Q: The target is the DUF2268 domain-containing putative Zn-dependent protease from Ruminococcus gnavus.

Target sequence: MIYKWPNEYTLSHLHVALAHETNHNVRFQFIKWKNDITLGEMIVNEGLAENFATFLYGEDKAGPWVTKTDIETLNEYIKPIIRDGLNVQGLENLNAYLYGDEMAALQNYPQVGLPYCSGYACGYHLIKHYLQKTGKNIVEATLLPAKEILDATEDFWNE

Starting antibody Fv: VH: QVQLVESGGGVVQPGRSLRLSCASSGFTLSDYFMHWVRQPPGKGLEWVAFIGVGGSLKYYSDSVKGRFTISRDNSKNTVYLQMNSLRAEDTALYYCARGDRGIVGVNTLAYWGQGTLVTVSS VL: EIVLTQSPSSLSASVQDRVTITCRASQVIGNLLAWFQQKPGKAPKLLIYAADKLQSGVPSRFRGSGSGTDFTLTISSLQPEDFATYYCQQSRYFPYTFGGGTKVDIK

Co-folded model of the target and the binder:
């Protein structure tokens, strides 16, 4: 839950935060949450929410959990690690993949070698790639099973 | 069967250059991080360099930064180490190692070559 | 740069002894620590990754433990083939670093 407490970013971007969380609420009326949710499903969910928010308010409104990651590190370091972990289950095991090793270590969860919010950055770019590749809009994509999106974006992992 | 074979070592004078190669087989090179690790005779292991899967992301130990360049040609299944401005303290056995990510995504050095010896002597 | 300090630098032990080697990191590295065994004239062999995960094909007498800054490699019953030099290695931060090594000799 990235928007847990009011802070300077949250207060200046409340409309972006609301859009992000609204996307989750809409999606989960059509796609059931599972306790055995995989990393792949989680990064799709988070990528859809962030792309919906930036669709409404512009790409310059992507949160720091997306914008802190440079594209070279994403493509050559983060993507290979996330790809290896797409089928990982268990919320304690997903934590480092989503939020990075420092957050996971503070909570005594396993580390996987990932920097700050790698899973959120990866999910944002995965969905952006999907939308560009297929021509679908974010509203259409938000209603799709994660498997359909992941199957259509196998080339994303080789950029 | 995973294989890594280093080559290009030899005896060179200080200040000269040398290029090491690491030929890979038994796996798809473009899927893996790759590393160079060295060991001076009779001494411990020293990590030297890392290269990301696409060949653009690179990291170096402070002892070689600015003098050594790691590169890869995935189409030739080969990793390189260009060593410029060599010094006596660069004398070592140079290993190529594959950066495996394991079950939990940890970057581990599970597969190593036999090494190629570089001797920097006047 | 993260310094890994291994203790002891050498030890002598008999077959069947329990051997304990420690590795202390200069900064918190979580569980991103590996242990390697090296015999003369050979490349290092990975024993333990992620602090406590046993590499495939490595005997169960090898055990890794610890997290944060303090790590331990334990050999529960030393065998003749275990006389070697052991290195710890961290992969939390670039540049990656190795410990100075621990030589295990026959008593």
């Amino acid at each position: 839950m990235i928007y847990k407490w009011p802070n300077e970013y949250t207060l200046s971007h409340l409309h972006v935060a609301l859009a992000h969380e609204t996307n989750h609420n809409v999606r989960f009326q059509f796609i059931k949450w599972k306790n055995d949710i995989t990393l792949g499903e989680m990064i799709v969910n988070e990528g859809l929410a962030e792309n919906f928010a930036t669709f409404l308010y512009g790409e310059d409104k992507a949160g720091p959990w997306v914008t802190k990651t440079d594209i070279e590190t994403l493509n050559e370091y983060i993507k290979p690690i996330i790809r290896d972990g797409l089928n990982v289950q268990g919320l304690e095991n997903l934590n480092a993949y989503l939020y990075g090793d420092e957050m996971a270590a503070l909570q005594n969860y396993p580390q996987v070698g990932l920097p700050y919010c790698s899973g959120y950055a990866c999910g944002y770019h995965l969905i952006k790639h999907y939308l560009q590749k297929t021509g679908k809009n974010i509203v259409e994509a938000t209603l799709l099973p994660a498997k359909e999106i992941l199957d259509a974006t196998e080339d994303f992992w080789n950029e | 069967q995973v294989q890594l074979v280093e080559s290009g070592g030899g005896v060179v004078q200080p200040g000269r250059s040398l290029r090491l190669s690491c030929a890979s087989s038994g796996f798809t090179l473009s899927d893996y991080f790759m590393h160079w690790v060295r060991q001076p005779p009779g001494k411990g292991l020293e990590w030297v360099a890392f290269i990301g899967v696409g060949g653009s992301l690179k990291y170096y130990s402070d002892s070689v930064k600015g003098r050594f360049t790691i590169s890869r040609d995935n189409s030739k299944n080969t990793v390189y180490l260009q060593m410029n401005s060599l010094r006596a303290e660069d004398t070592a056995l140079y290993y190529c190692a594959r950066g495996d990510r394991g079950i939990v995504g940890v970057n581990t050095l599970a597969y190593w070559g036999q090494g190629t010896l570089v001797t920097v002597s006047s | 740069e993260i310094v890994l300090t291994q203790s002891p630098s050498s030890l002598s032990a008999s077959v069947q002894d329990r051997v304990t080697i420690t590795c202390r990191a200069s900064q918190v590295i979580g569980n991103l620590l590996a242990w390697f065994q090296q015999k003369p004239g050979k490349a290092p062999k990975l024993l333990i990754y992620a602090a406590d995960k046993l590499q495939s094909g490595v005997p169960s007498r090898f055990r890794g433990s610890g997290s944060g800054t303090d790590f331990t490699l334990t050999i529960s019953s030393l065998q003749p083939e275990d006389f070697a030099t052991y290195y710890c290695q961290q992969s939390r931060y670039f540049p990656y670093t190795f410990g100075g090594g621990t030589k295990v000799d026959i008593k």

A: Every structure and binding outcome here comes from computation rather than experiment.

Q: Numbering each chain sequentially, what does heavy L109I do?

A: It is predicted to be tolerated, with no real change. Neither leucine nor isoleucine at this CDR-H3 position makes lasting contact with the target. The starting design remains the baseline.

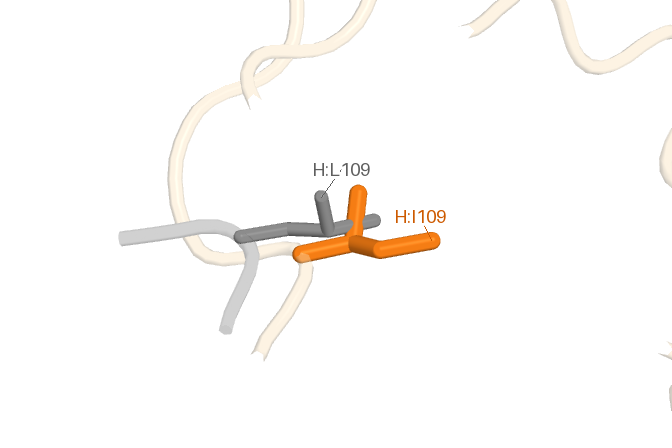
Heavy L109I, with the old side chain gray and the new one orange; target residues, blue in close-ups, are too distant to appear. In every panel, a dashed line is a polar contact in that particular model; the text counts only contacts that most of the models share.

Q: What about heavy S56Y?

A: It is predicted to weaken binding greatly. In CDR-H2, Ser56 rests against target Glu72 and hydrogen-bonds to Glu76 through both backbone and side chain. The mutant cannot be placed reliably, but tyrosine is plausibly too long to reproduce serine's side-chain bond.

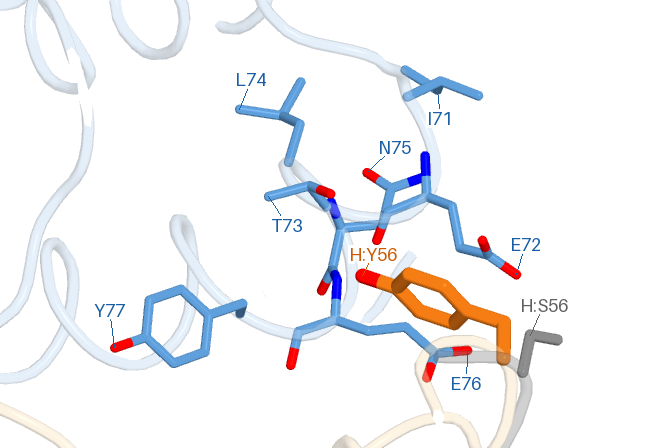
Heavy S56Y overlaid on the baseline pose, near target Glu72, Glu76 and Tyr77.

Q: And heavy L57F with heavy G105S?

A: The pair is computed to be strongly unfavorable. Phe57 keeps leucine's contacts with target Glu76 and Tyr77 but trades Glu72 for Thr73. In CDR-H3, Ser105 loses glycine's faint contacts with target Ile81, Tyr97 and Val112, although neighboring residues gain packing. Neither mutation can be blamed individually.

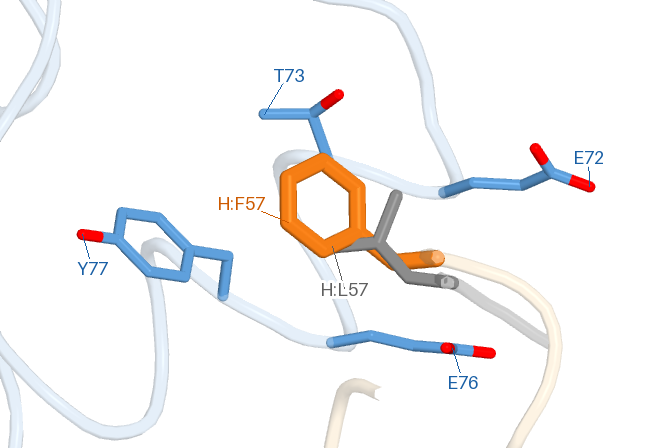
Heavy L57F beside target Glu72, Thr73, Glu76 and Tyr77.

Q: How does heavy V104Y fare?

A: It is predicted to strengthen binding and joins the baseline. Val104 in CDR-H3 makes a backbone hydrogen bond to target Tyr97, whereas Tyr104 only brushes Tyr97, Gln111 and Val112. A ring may cover this patch better, but such light contacts do not explain the gain.

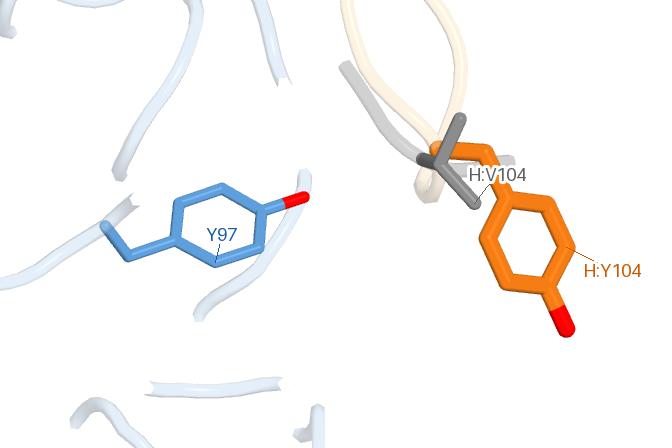
Heavy V104Y beside target Tyr97.

Q: What happens with heavy G54N, S56Y and G102Q?

A: Together they are predicted to weaken binding, so the baseline stands. Asn54 adds a hydrogen bond to the backbone of target Glu159. However, Tyr56 lacks serine's side-chain bond to target Glu76, heavy Val53 loses its backbone bond there, and Gln102 gives up glancing contacts with target Asp84 and Tyr97. Disturbed bonding around Glu76 is a plausible cause.

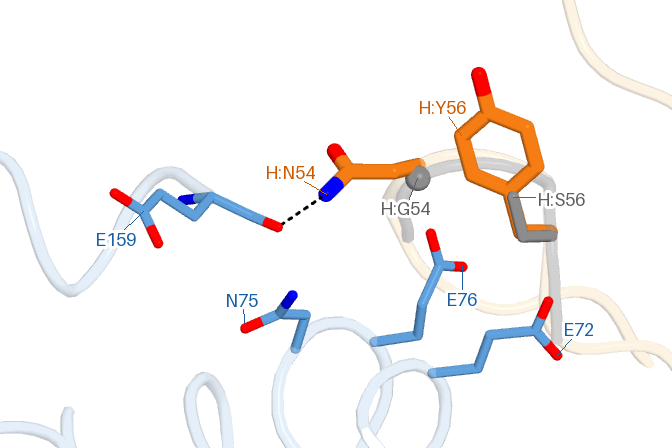
Heavy S56Y and G54N with target Glu72, Asn75, Glu76 and Glu159.

Q: What does heavy G54K do alone?

A: Predicted binding is essentially unchanged, and the baseline stays. Lys54 keeps glycine's backbone bond to target Glu76, lies against Glu76 and Glu159, and hydrogen-bonds to the Asn158 backbone. Lysine suits these acidic surroundings, yet the extra contacts bring no clear benefit.

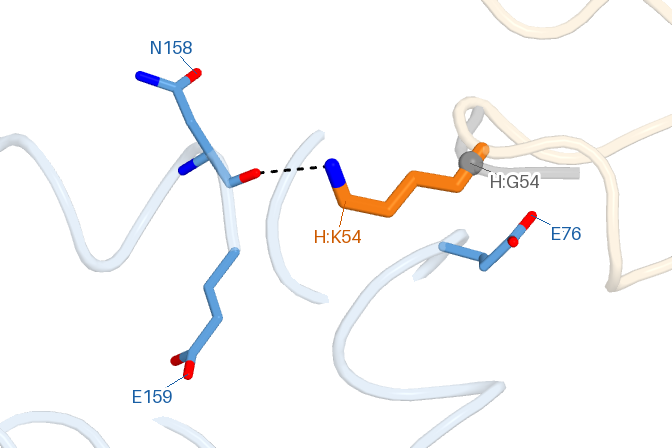
Heavy G54K with target Glu76, Asn158 and Glu159.

Q: How about heavy L57F and Y104F with light N31T?

A: This design is predicted to be tolerated, without a gain, and is not kept. Phe57 adds contact with target Tyr77, Phe104 settles against Asn93, Pro110 and Val112, and light Thr31 turns a faint contact with target Gln111 into a backbone hydrogen bond. The Tyr104 hydroxyl seems dispensable, and tolerance of Phe57 here casts suspicion on G105S in the earlier pair.

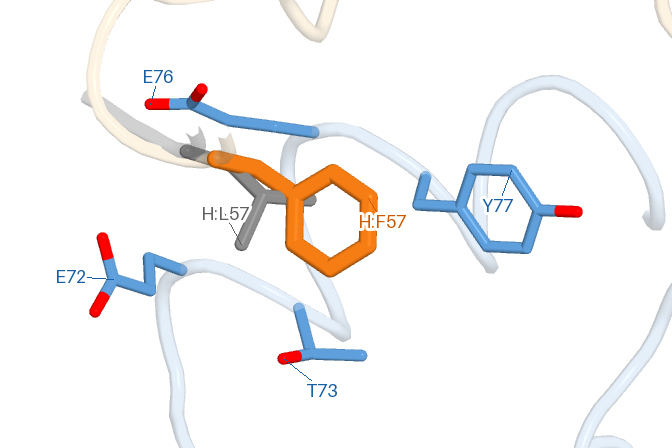
Heavy L57F among target Glu72, Thr73, Glu76 and Tyr77.

Q: And light G30A with light R92G?

A: The computed effect is neutral, leaving the baseline in place. Ala30 in CDR-L1 meets target Gln111 more fully than glycine does, while Gly92 in CDR-L3 loses arginine's contact with target Asp101. The changes may cancel, or both may matter little.

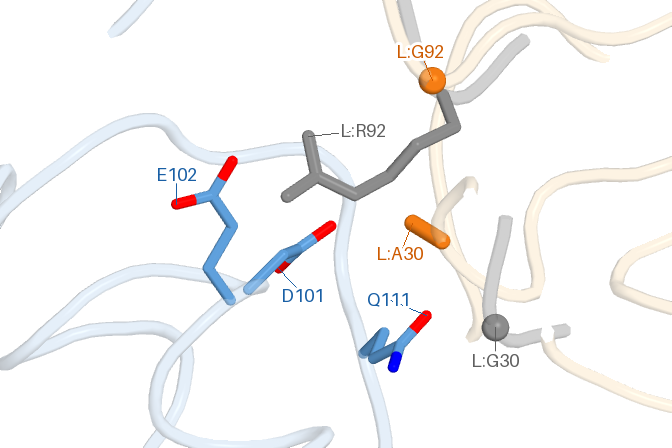
Light R92G and G30A with target Asp101, Glu102 and Gln111.

Q: What comes of heavy F50L, G52S and I103F?

A: They are predicted to be highly damaging. In the baseline, Phe50 lies against target Tyr77, Gly52 grazes Glu76, and the Ile103 backbone bonds to Tyr97. No dependable arrangement emerges for the mutant, so lost aromatic packing or crowding is only a guess.

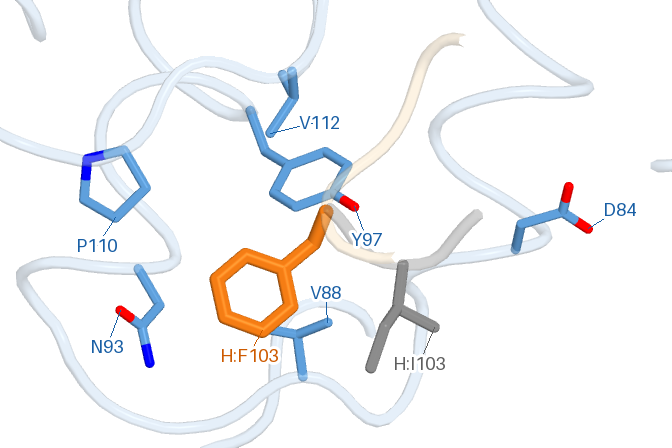
Heavy I103F near target Asp84, Val88, Tyr97 and Val112.

Q: What if heavy F50L is paired with light Y96D?

A: Predicted binding weakens sharply. Both original rings contact target Tyr77, light Tyr96 only faintly. The new contacts are uncertain, but replacing two aromatics with leucine and a charged aspartate may leave Tyr77 poorly accommodated.

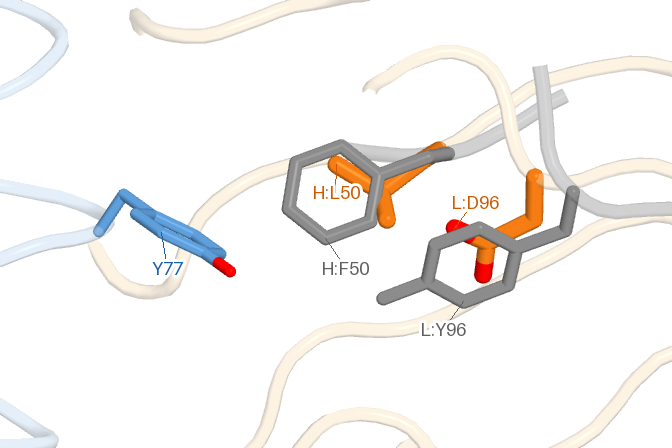
Heavy F50L and light Y96D beside target Tyr77.

Q: What is the effect of heavy V53K?

A: It is computed to be very unfavorable. Like valine, lysine touches target Glu76 and Pro80, but the backbone-to-backbone hydrogen bond with Glu76 disappears, as does the bond from heavy Gly54. Compact, branched valine may hold CDR-H2 in the shape these bonds require.

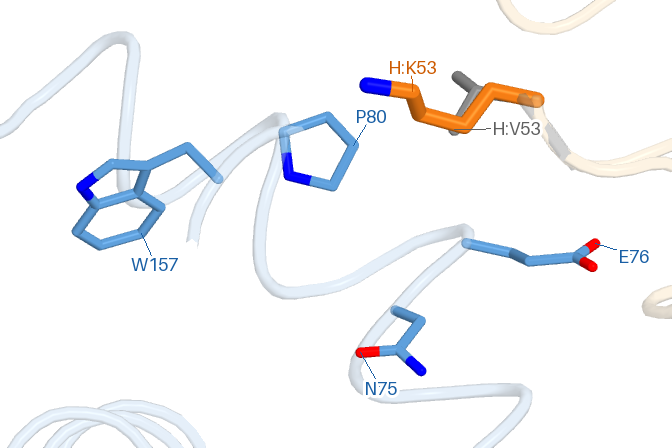
Heavy V53K with target Asn75, Glu76, Pro80 and Trp157.

Q: How do heavy F33I and G52V fare with light N31Y?

A: The combination is predicted to weaken binding severely. Phe33 in CDR-H1 normally spans target Tyr77, Pro80 and Ile81, while heavy Gly52 and light Asn31 skim Glu76 and Gln111, respectively. Losing the broad ring could be costly, but the mutant's placement is too uncertain to show a cause.

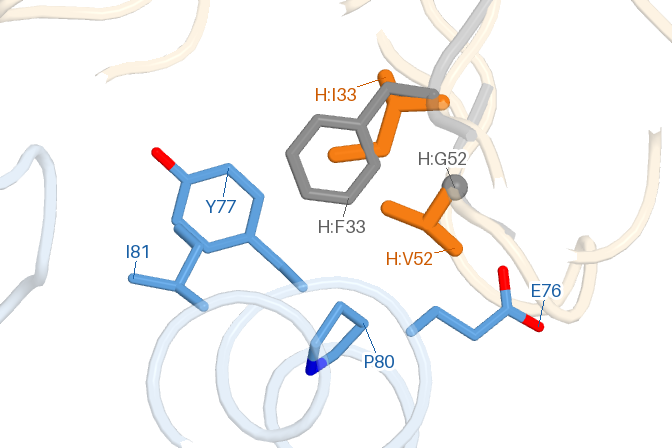
Heavy F33I and G52V overlaid on the baseline pose, with target Glu76, Tyr77, Pro80 and Ile81.

Q: And heavy F50L and V53L with light I29Y?

A: This is predicted to be very damaging, with no trustworthy model of the complex. It alters Phe50 beside target Tyr77, Val53 beside Glu76 and Pro80, and light Ile29, which just reaches Gln111. Every design containing F50L fares badly, suggesting the ring matters, though none isolates it.

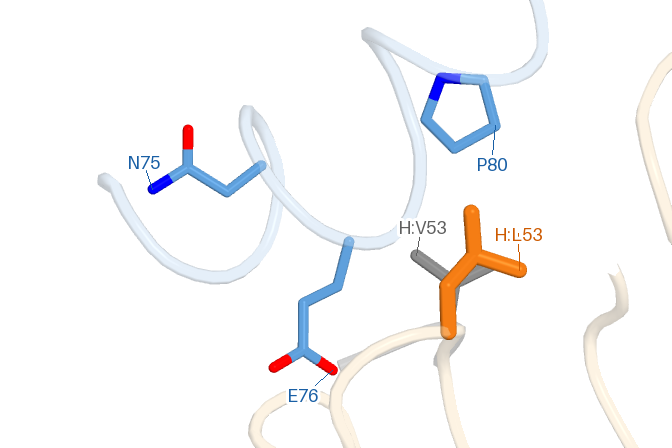
Heavy V53L overlaid on the baseline pose, near target Asn75, Glu76 and Pro80.

Q: What about heavy G54D and S56Q?

A: The pair is computed to be strongly unfavorable. Both original residues hydrogen-bond to target Glu76, and the mutant's contacts cannot be assigned confidently. Aspartate may be repelled by the nearby glutamates, and glutamine may overshoot serine's bonding position.

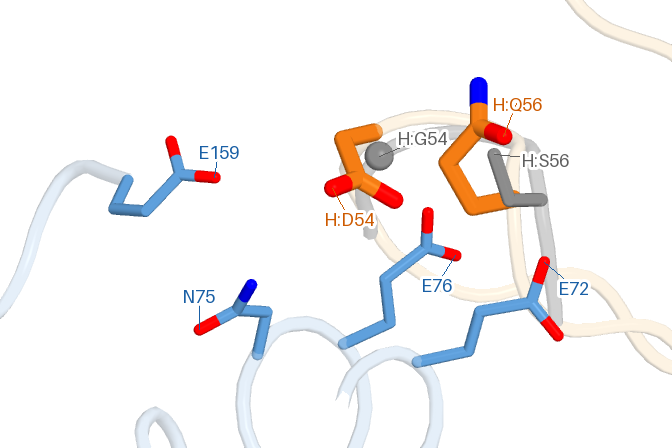
Heavy S56Q and G54D overlaid on the baseline pose, with target Glu72, Glu76 and Glu159.

Q: What do heavy D100G and I103P do?

A: They are predicted to be advantageous, and both enter the baseline. Pro103 exchanges isoleucine's backbone bond to target Tyr97 for packing against Val88, while position 100 has no persistent contact before or after. Heavy Ser56 gains a hydrogen bond to target Glu72, and heavy Arg101 shifts its packing from target Pro80 to Asp84, though it nears the like-charged Arg83. Flexible glycine and rigid proline may together reshape CDR-H3.

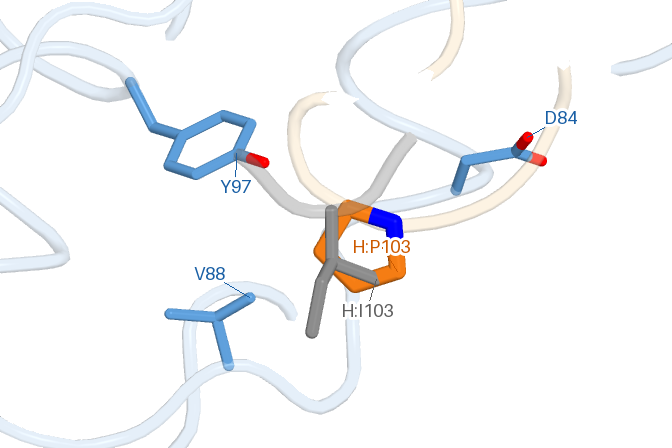
Heavy I103P with target Asp84, Val88 and Tyr97.

Q: How about heavy G54K and V106T with light R92K?

A: This design is predicted to strengthen binding and becomes the baseline. Val106 merely rests against target Ile81 and Asp84, whereas similarly sized Thr106 hydrogen-bonds to Asp84 while touching Pro80 and Ile81. Light Lys92 keeps arginine's hydrogen bond to target Gln111 and adds a salt bridge to Glu102. Heavy Lys54 again reaches target Asn158 and Glu159. Since G54K alone is neutral on an earlier baseline, the other two mutations may supply the gain, but neither is isolated.

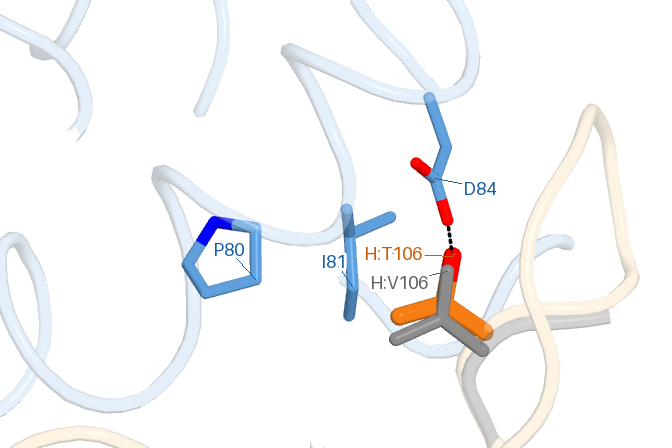
Heavy V106T with target Pro80, Ile81 and Asp84.

Q: Which design is best overall?

A: That one, carrying heavy G54K, D100G, I103P, V104Y and V106T plus light R92K. It is predicted to bind far better than the start, with a confidently modelled interface.

Its sequence: VH: QVQLVESGGGVVQPGRSLRLSCASSGFTLSDYFMHWVRQPPGKGLEWVAFIGVKGSLKYYSDSVKGRFTISRDNSKNTVYLQMNSLRAEDTALYYCARGGRGPYGTNTLAYWGQGTLVTVSS VL: EIVLTQSPSSLSASVQDRVTITCRASQVIGNLLAWFQQKPGKAPKLLIYAADKLQSGVPSRFRGSGSGTDFTLTISSLQPEDFATYYCQQSKYFPYTFGGGTKVDIK

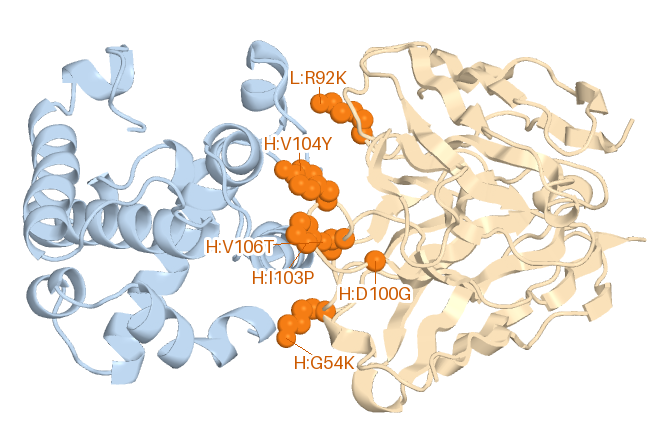
The final complex, with the target pale blue, the binder pale orange and side chains that differ from the start as orange spheres.

Q: What does this target want from a binder?

A: The predictions favor a CDR-H2 loop whose backbone, from heavy positions 53 to 57, surrounds target Glu76 with hydrogen bonds, supported by compact Val53 and small, polar Ser56. Alongside it, aromatic heavy Phe33 and Phe50 cover the target's Tyr77, Pro80 and Ile81 patch, though their importance is inferred from combined mutations.

In CDR-H3, they favor an aromatic at 104 near target Tyr97, Pro110 and Val112, and glycine at 100 paired with proline at 103. The best design also meets target Asp84 with heavy Arg101 and Thr106, and target Glu102 with light Lys92, matching acids with positive charges or hydroxyls.

The predictions argue against lysine at heavy 53 and large side chains at heavy 56. More tentatively, they disfavor removing the rings at heavy 33 and 50, enlarging heavy Gly52 or Gly105, and placing an acid at heavy 54.